A phenylalanine in a loop, next in sequence to a glycine and just past the end of a helix, is the landmark of this site on the RNA-binding S4 domain protein from Thermodesulfobium. The binder is a nanobody of 118 residues, numbered sequentially rather than by an antibody scheme. All structures and binding effects described here come from computation, not experiment.

The target sequence is: MRLDKWLKVTGLIKRRAIAKEMCESGFVLVNGRIGKPDYSVRVGDKIEIVSPKLVTVIVEDELPKRGFGYKIST

The starting nanobody is: EVQLQASGGGLVQPGGSLRLSCAASGITLSNYLNSWYRQAPGKQREVVATITTEGRAGYQDSVEGRFTISRDMAKNTVYLQMNSLKPEDTAVYFCNAFQFFPGRRRYWGQGTQVTVSS

Computed backbone of the complex, before any changes:
């Protein structure tokens, strides 16, 4: 699943268009690198979402449902 | 009035180094996500490096390990150290300050040309 869609489907970012813009603007890191909107998410990926606070998650499902498919990382 | 002044571009040979600077006035850079973008002829502008308000740096795959973003809070300036330059790094480089929340604000600097050619 595309990163921008995955962020929307999980509910980590509420709107697909916002998720895409955040990826394109460098607010989303995948394994420490800038995540492009079309990056294919994989189980075990570390996703860091920046703004206003850093939220770090570990991908548990590449095809998630709302509210699922990740765990919060500290 | 907000101004971002990018500088430090030039002509270098492959394997060379350059340091770009982006000095800001009218805003405090630490309140924004600071980024360097580049745009090659005929291509879309792309983000190559980011540094967060908390100091977390992120890089595009193609520059990771070669470019380093940093900032000097006393000078209100963000830097891009570019090492091991390749011809594909040839582009106009732009600095950017972006605050997505609460009130989505974005400021661009003027471009500085980087040319990597033998």

That phenylalanine is the target's F27, and at the start the binder meets it with L33 from CDR1 and with F98 and F100 from CDR3. Every substitution below is in the binder. Each trial is made on, and judged against, the parent sequence, meaning the best design up to that point.

Trial 1 is S35L, and here the substitution sharply lowers predicted binding. S35, in CDR1, only grazes the target's S25, and with leucine the model cannot place the binder reliably. There may be too little room for a larger, branched side chain.

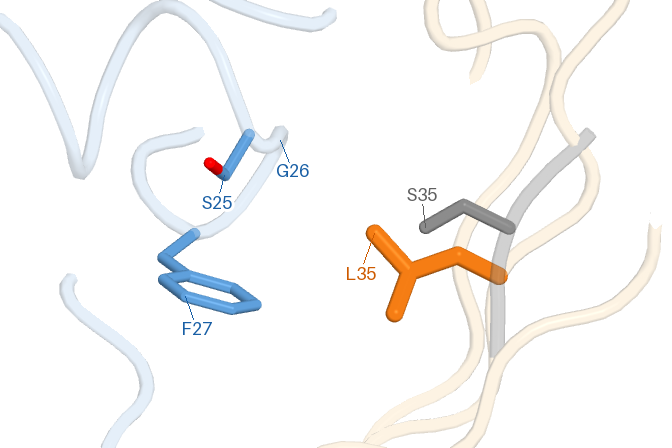
S35L near target residues S25, G26 and F27, with the old side chain in gray, the new one in orange and the target's residues in blue. Dashes in these pictures mark polar contacts in a single prediction; only those that persist from model to model count as bonds in the text.

Trial 2 is L33F, which our model estimates greatly diminishes binding. L33 rests against the target's F27. Two aromatic rings can pair well, but no dependable complex emerges with phenylalanine, perhaps because a rigid ring fits this spot less well than leucine does.

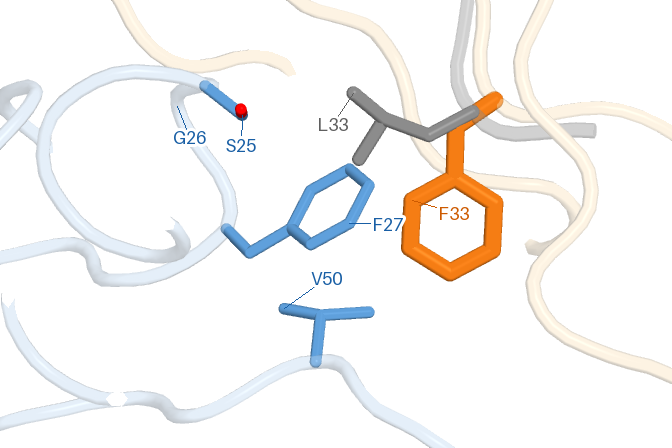
L33F with target residues S25, G26, F27 and V50.

In trial 3, F100Y is predicted to disfavor complex formation. F100 lies across the target's F27 and the helix residues I18, E21 and M22. Tyrosine keeps only F27, and the binder's neighboring F101 loses its hold on the target's S51. The added hydroxyl may be hard to accommodate against this largely nonpolar patch.

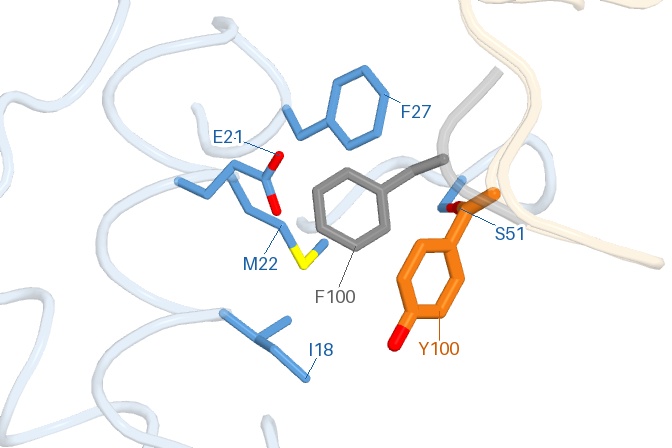
F100Y with target residues I18, E21, M22, F27 and S51.

In trial 4, the computed effect of R56F on binding is a large reduction. R56, in CDR2, leans on the target's L29 and forms a salt bridge with E48, both on strands. Phenylalanine could supply nonpolar contact but cannot pair with a carboxylate, which may be why the model finds no convincing arrangement.

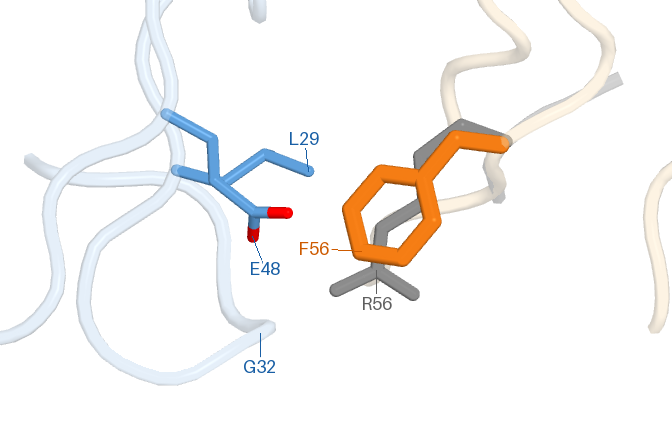
R56F with target residues L29, G32 and E48.

In trial 5, the binder with F98L/F101H is predicted to underperform the parent sequence. F98 touches the target's S25 and F27, whereas leucine reaches only F27. Histidine at 101 trades the target's S51 for P52, and the binder's F100 slips off E21. This trial alone cannot divide the loss between the two CDR3 substitutions.

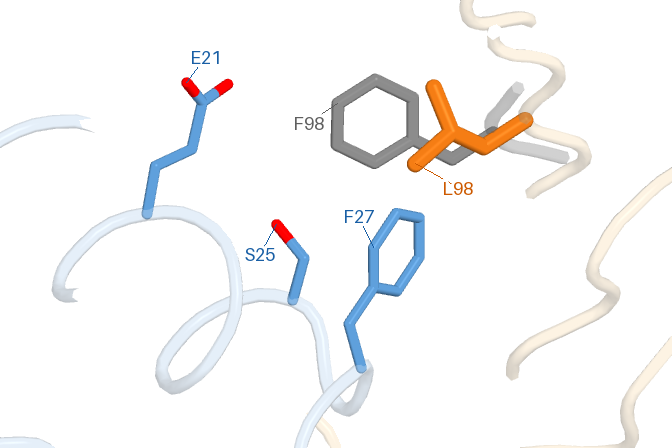
F98L with target residues E21, S25 and F27.

Trial 6 takes F98L by itself, and predicted binding to the target is lower. Leucine again keeps F27 and gives up S25. The binder's R106 gains a salt bridge with the target's E21, but F100 loses I18. F98L is therefore enough to cause a loss without F101H, possibly by shifting how CDR3 sits on the helix.

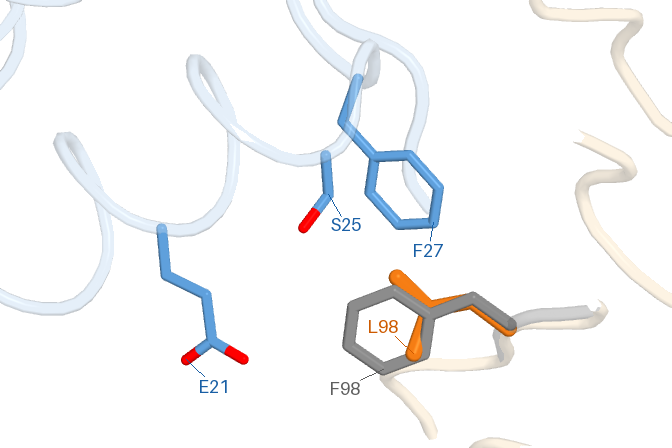
F98L as a single substitution, with target residues E21, S25 and F27.

Trial 7 is T53P/E54G, and here the pair raises predicted binding. In CDR2, T53 has no lasting contact and E54 only brushes the target's L54. Afterwards, proline lightly touches the target's V50 and glycine makes no lasting contact, while the binder's R56 gains L54 and F101 loses S51. Proline restricts the backbone and glycine permits unusual angles, so together they may favor a turn that seats R56 well. Neither can be credited separately, and both enter the parent sequence.

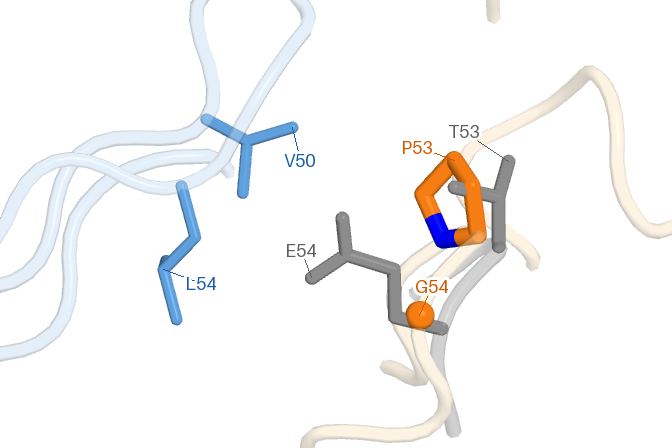
T53P/E54G with target residues V50 and L54.

Trial 8 is T50Q, which our model estimates weakens binding severely. T50, in CDR2, sits against the target's G26, and with glutamine the binder has no well-defined placement. A glycine lets a partner come right up to the backbone, so a longer side chain may have nowhere to go.

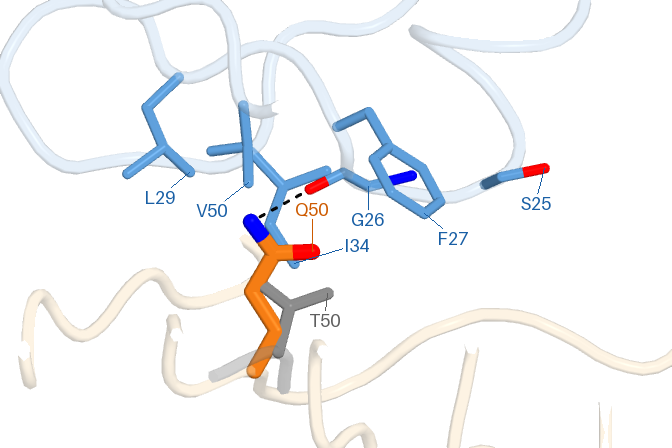
T50Q with target residues S25, G26, F27, L29, I34 and V50.

In trial 9, T50I/F98V is predicted to strongly disfavor complex formation. Isoleucine keeps the target's G26 and adds I34, while valine keeps F27 but loses S25. Elsewhere, the binder's D61, F101 and R104 gain close contact with the target's R33, S51 and E21, respectively, but R56 loses L54 and F100 loses I18. New contacts evidently do not guarantee a better design, and the loss cannot be assigned to either substitution.

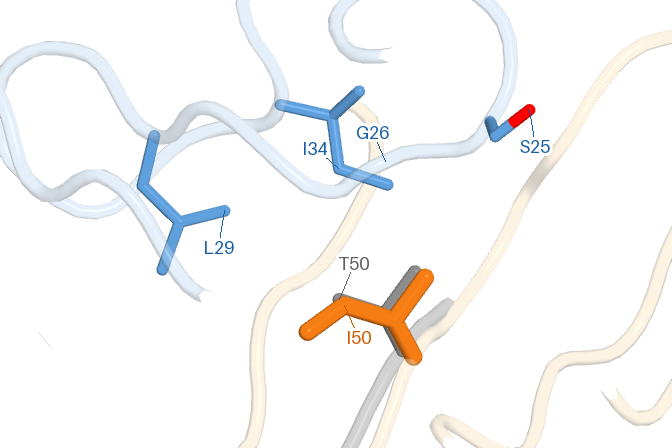
T50I with target residues S25, G26, L29 and I34.

In trial 10, the computed effect of Q99R on binding is an improvement. Q99, in CDR3, has no persistent contact, and arginine only skims the target's F27. Arginine can interact favorably with an aromatic ring, but so light a touch hardly explains the gain. Q99R joins T53P/E54G in the parent sequence.

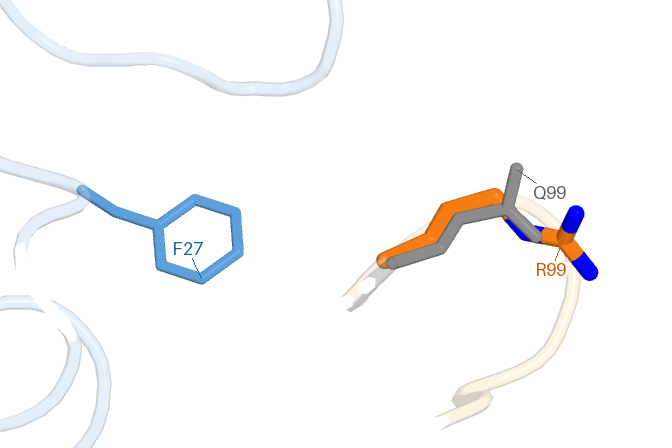
Q99R with target residue F27.

In trial 11, the binder with L33S is predicted to fall far short of the parent sequence. Serine still meets the target's F27, and the binder's S35 even gains a hydrogen bond to the backbone of S25. A small polar side chain presumably covers the ring less well than leucine. Taken with L33F, this suggests that both size and shape matter here.

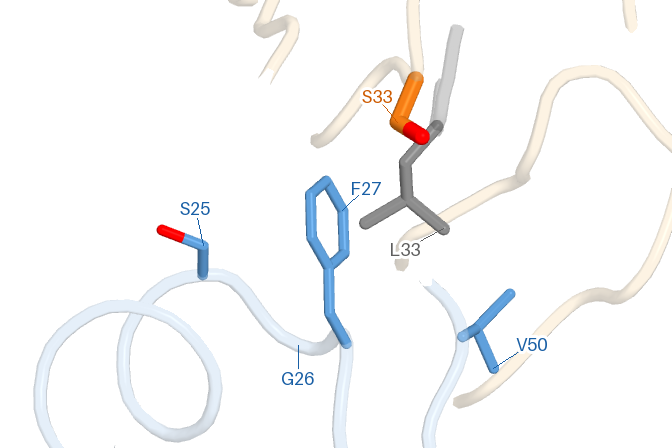
L33S with target residues S25, G26, F27 and V50.

For F100W, in trial 12, predicted binding to the target is much lower. Phenylalanine spans the target's I18, E21, M22 and F27, but tryptophan yields no trustworthy complex. Like tyrosine, it adds both bulk and a polar group, and this patch may tolerate little of either.

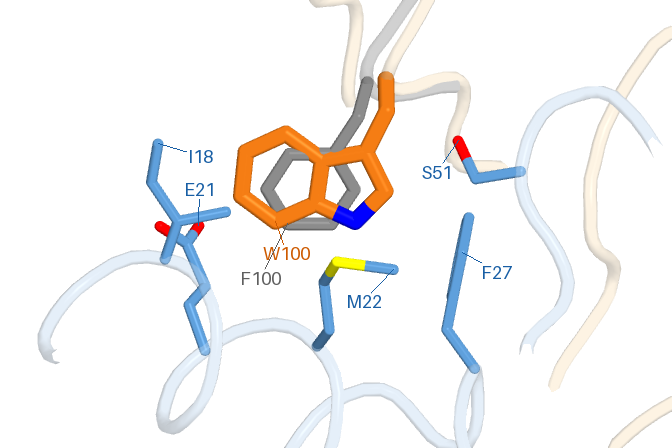
F100W with target residues I18, E21, M22, F27 and S51.

Trial 13 is T50N, and here the substitution lowers predicted binding steeply. Threonine's contact with the target's G26 gives way to a complex the model cannot resolve. Asparagine is shorter than glutamine yet also fares badly, so the close approach to G26 may call for threonine's compact, branched shape.

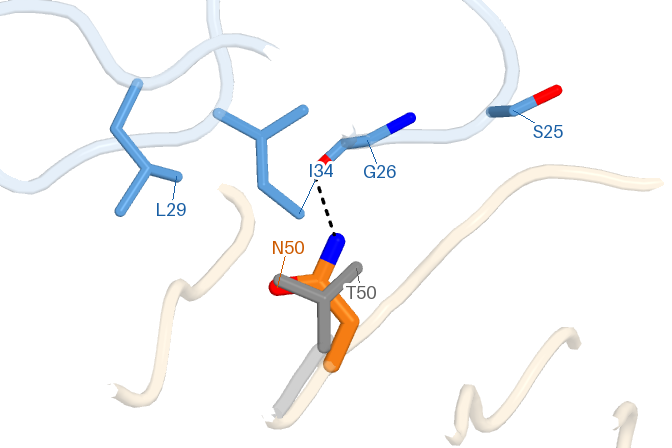
T50N with target residues S25, G26, L29 and I34.

Trial 14 is R56Y, which our model estimates greatly diminishes binding. In this parent sequence, R56 lies against the target's L29 and L54 and pairs with E48. Tyrosine could donate a hydrogen bond to a glutamate, yet it gives no reliable placement. Both aromatic replacements lack arginine's charge and flexibility, either of which may be needed.

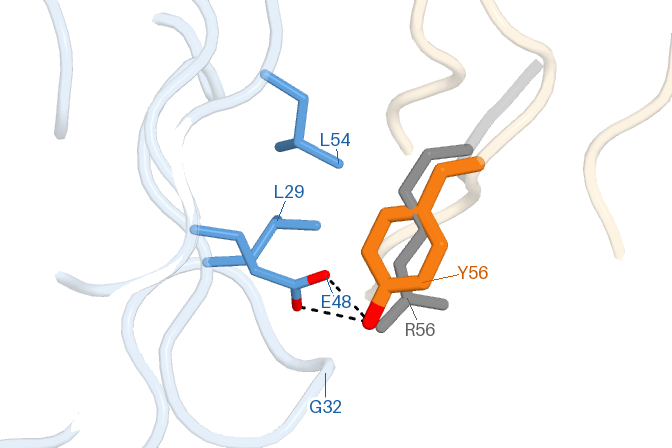
R56Y with target residues L29, G32, E48 and L54.

In trial 15, F101L is predicted to strongly disfavor complex formation. F101 now makes only glancing contact with the target's S51 and P52, and leucine does the same. The contacts do not explain the loss.

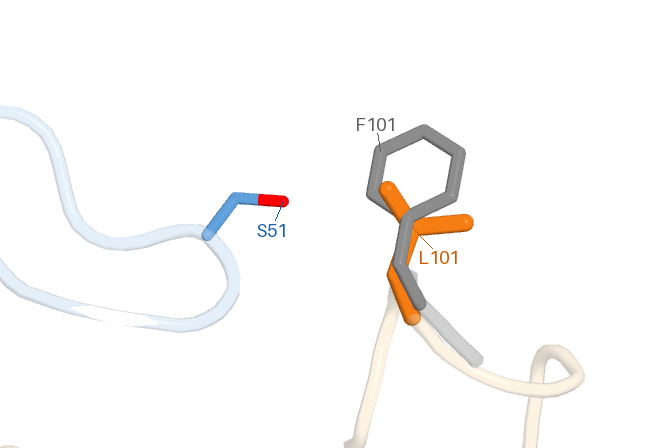
F101L with target residue S51.

In trial 16, the computed effect of L33W on binding is a large reduction. Where leucine lies against the target's F27, tryptophan leaves the binder without a credible position. With two larger rings and a smaller polar residue all faring badly, position 33 appears to suit a medium-sized aliphatic side chain.

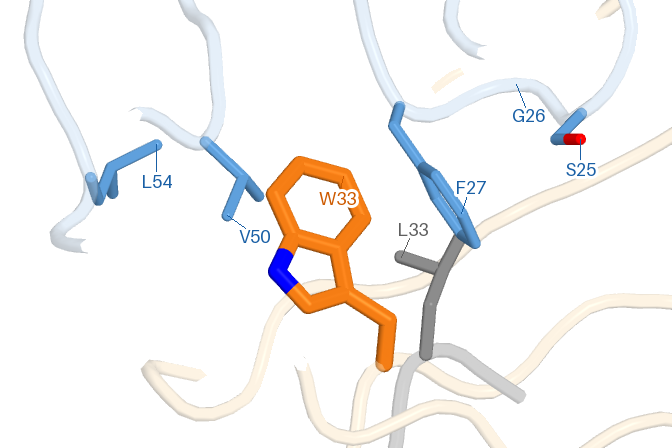
L33W with target residues S25, G26, F27, V50 and L54.

In trial 17, the binder with F101I is expected to underperform the parent sequence by a wide margin. Phenylalanine's light touch on the target's S51 and P52 is replaced by an uncertain complex. Leucine and isoleucine are both hydrophobic, so that property alone seems insufficient. The phenyl ring may help to shape CDR3, though the contacts cannot show this.

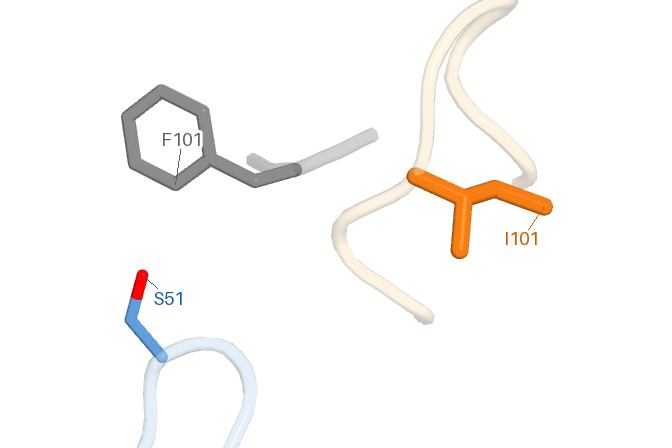
F101I with target residue S51.

For Y59M/R104N, in trial 18, predicted binding to the target is far lower. Y59, in CDR2, forms a backbone-to-backbone hydrogen bond with the target's I34, and R104, in CDR3, forms a salt bridge with E21. The double variant has no dependable placement. Asparagine removes the charge, while methionine could in principle keep the backbone bond, but neither is tested alone and either may be responsible.

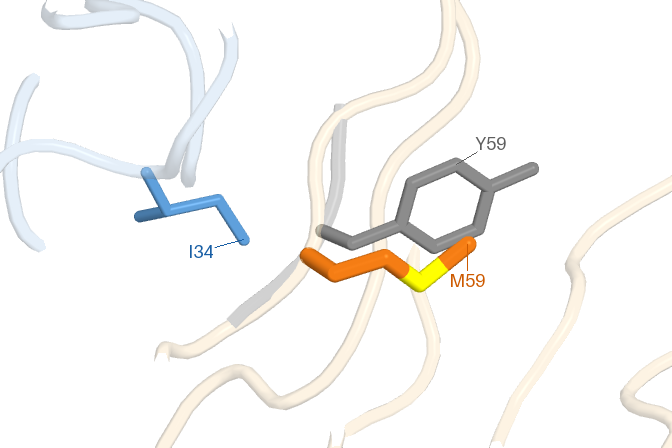
Y59M with target residue I34.

Trial 19 is F98G, and here the substitution raises predicted binding. Phenylalanine contacts the target's S25 and F27, whereas glycine scarcely reaches F27, and the binder's R56 also loses L29. The contacts do not account for this gain. Nor is smaller simply better, since leucine fares worse on an earlier parent sequence, as does valine alongside T50I. Glycine's backbone freedom, which neither shares, may let CDR3 settle differently. F98G is kept.

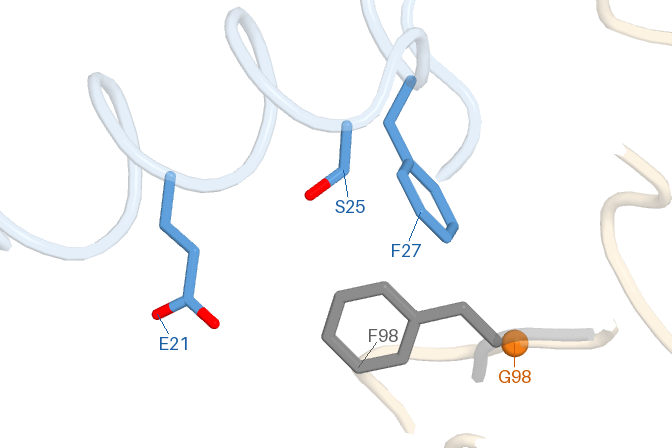
F98G with target residues E21, S25 and F27.

The best design overall carries T53P/E54G/F98G/Q99R. It is predicted to bind far better than the starting nanobody, and its interface is modelled with confidence.

Its sequence is: EVQLQASGGGLVQPGGSLRLSCAASGITLSNYLNSWYRQAPGKQREVVATITPGGRAGYQDSVEGRFTISRDMAKNTVYLQMNSLKPEDTAVYFCNAGRFFPGRRRYWGQGTQVTVSS

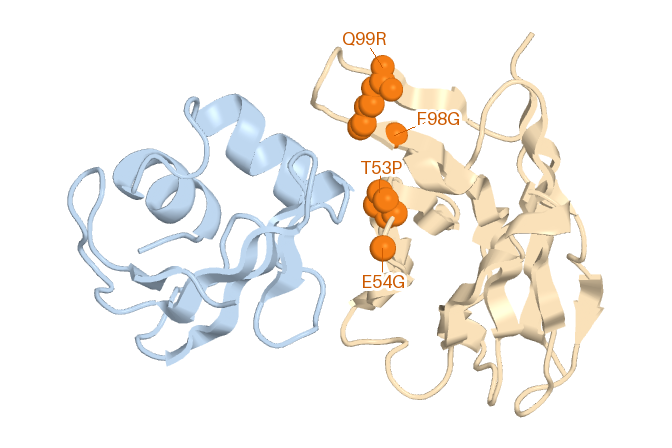
The whole final complex, with the target in pale blue, the binder in pale orange and the side chains that differ from the start as orange spheres.

The predictions favor a binder that covers the target's F27 and its surroundings with closely fitted side chains. That means leucine at binder position 33 against F27, threonine at 50 against G26, and phenylalanine at 100 across E21, M22 and F27. They also favor phenylalanine at 101, which lies against the target's I18 in the final complex, and serine over leucine at 35.

Around this center, the modelled interface relies on complementary charge. The binder's R56 pairs with the target's E48 and rests on L54, R104 and R106 pair with E21, and framework residues D61 and E64 pair with R33. R106 also hydrogen-bonds to S25, and Y59 makes its backbone bond to I34. The binder's V47 lies against S25 and I34, and T52 against V50. Of these positions, only 56 is tested alone, so the others rest mainly on the modelled structure.

The predictions argue against aromatic rings at 33 or 56, serine at 33, amide side chains at 50, larger rings at 100, leucine at 98, and leucine or isoleucine at 101. The predicted gains come from residues that end up with little direct contact: the proline and glycine pair at 53 and 54, glycine at 98 and arginine at 99. For this target, the predictions favor preserving the fitted side chains and charge pairs while adjusting the loops that present them.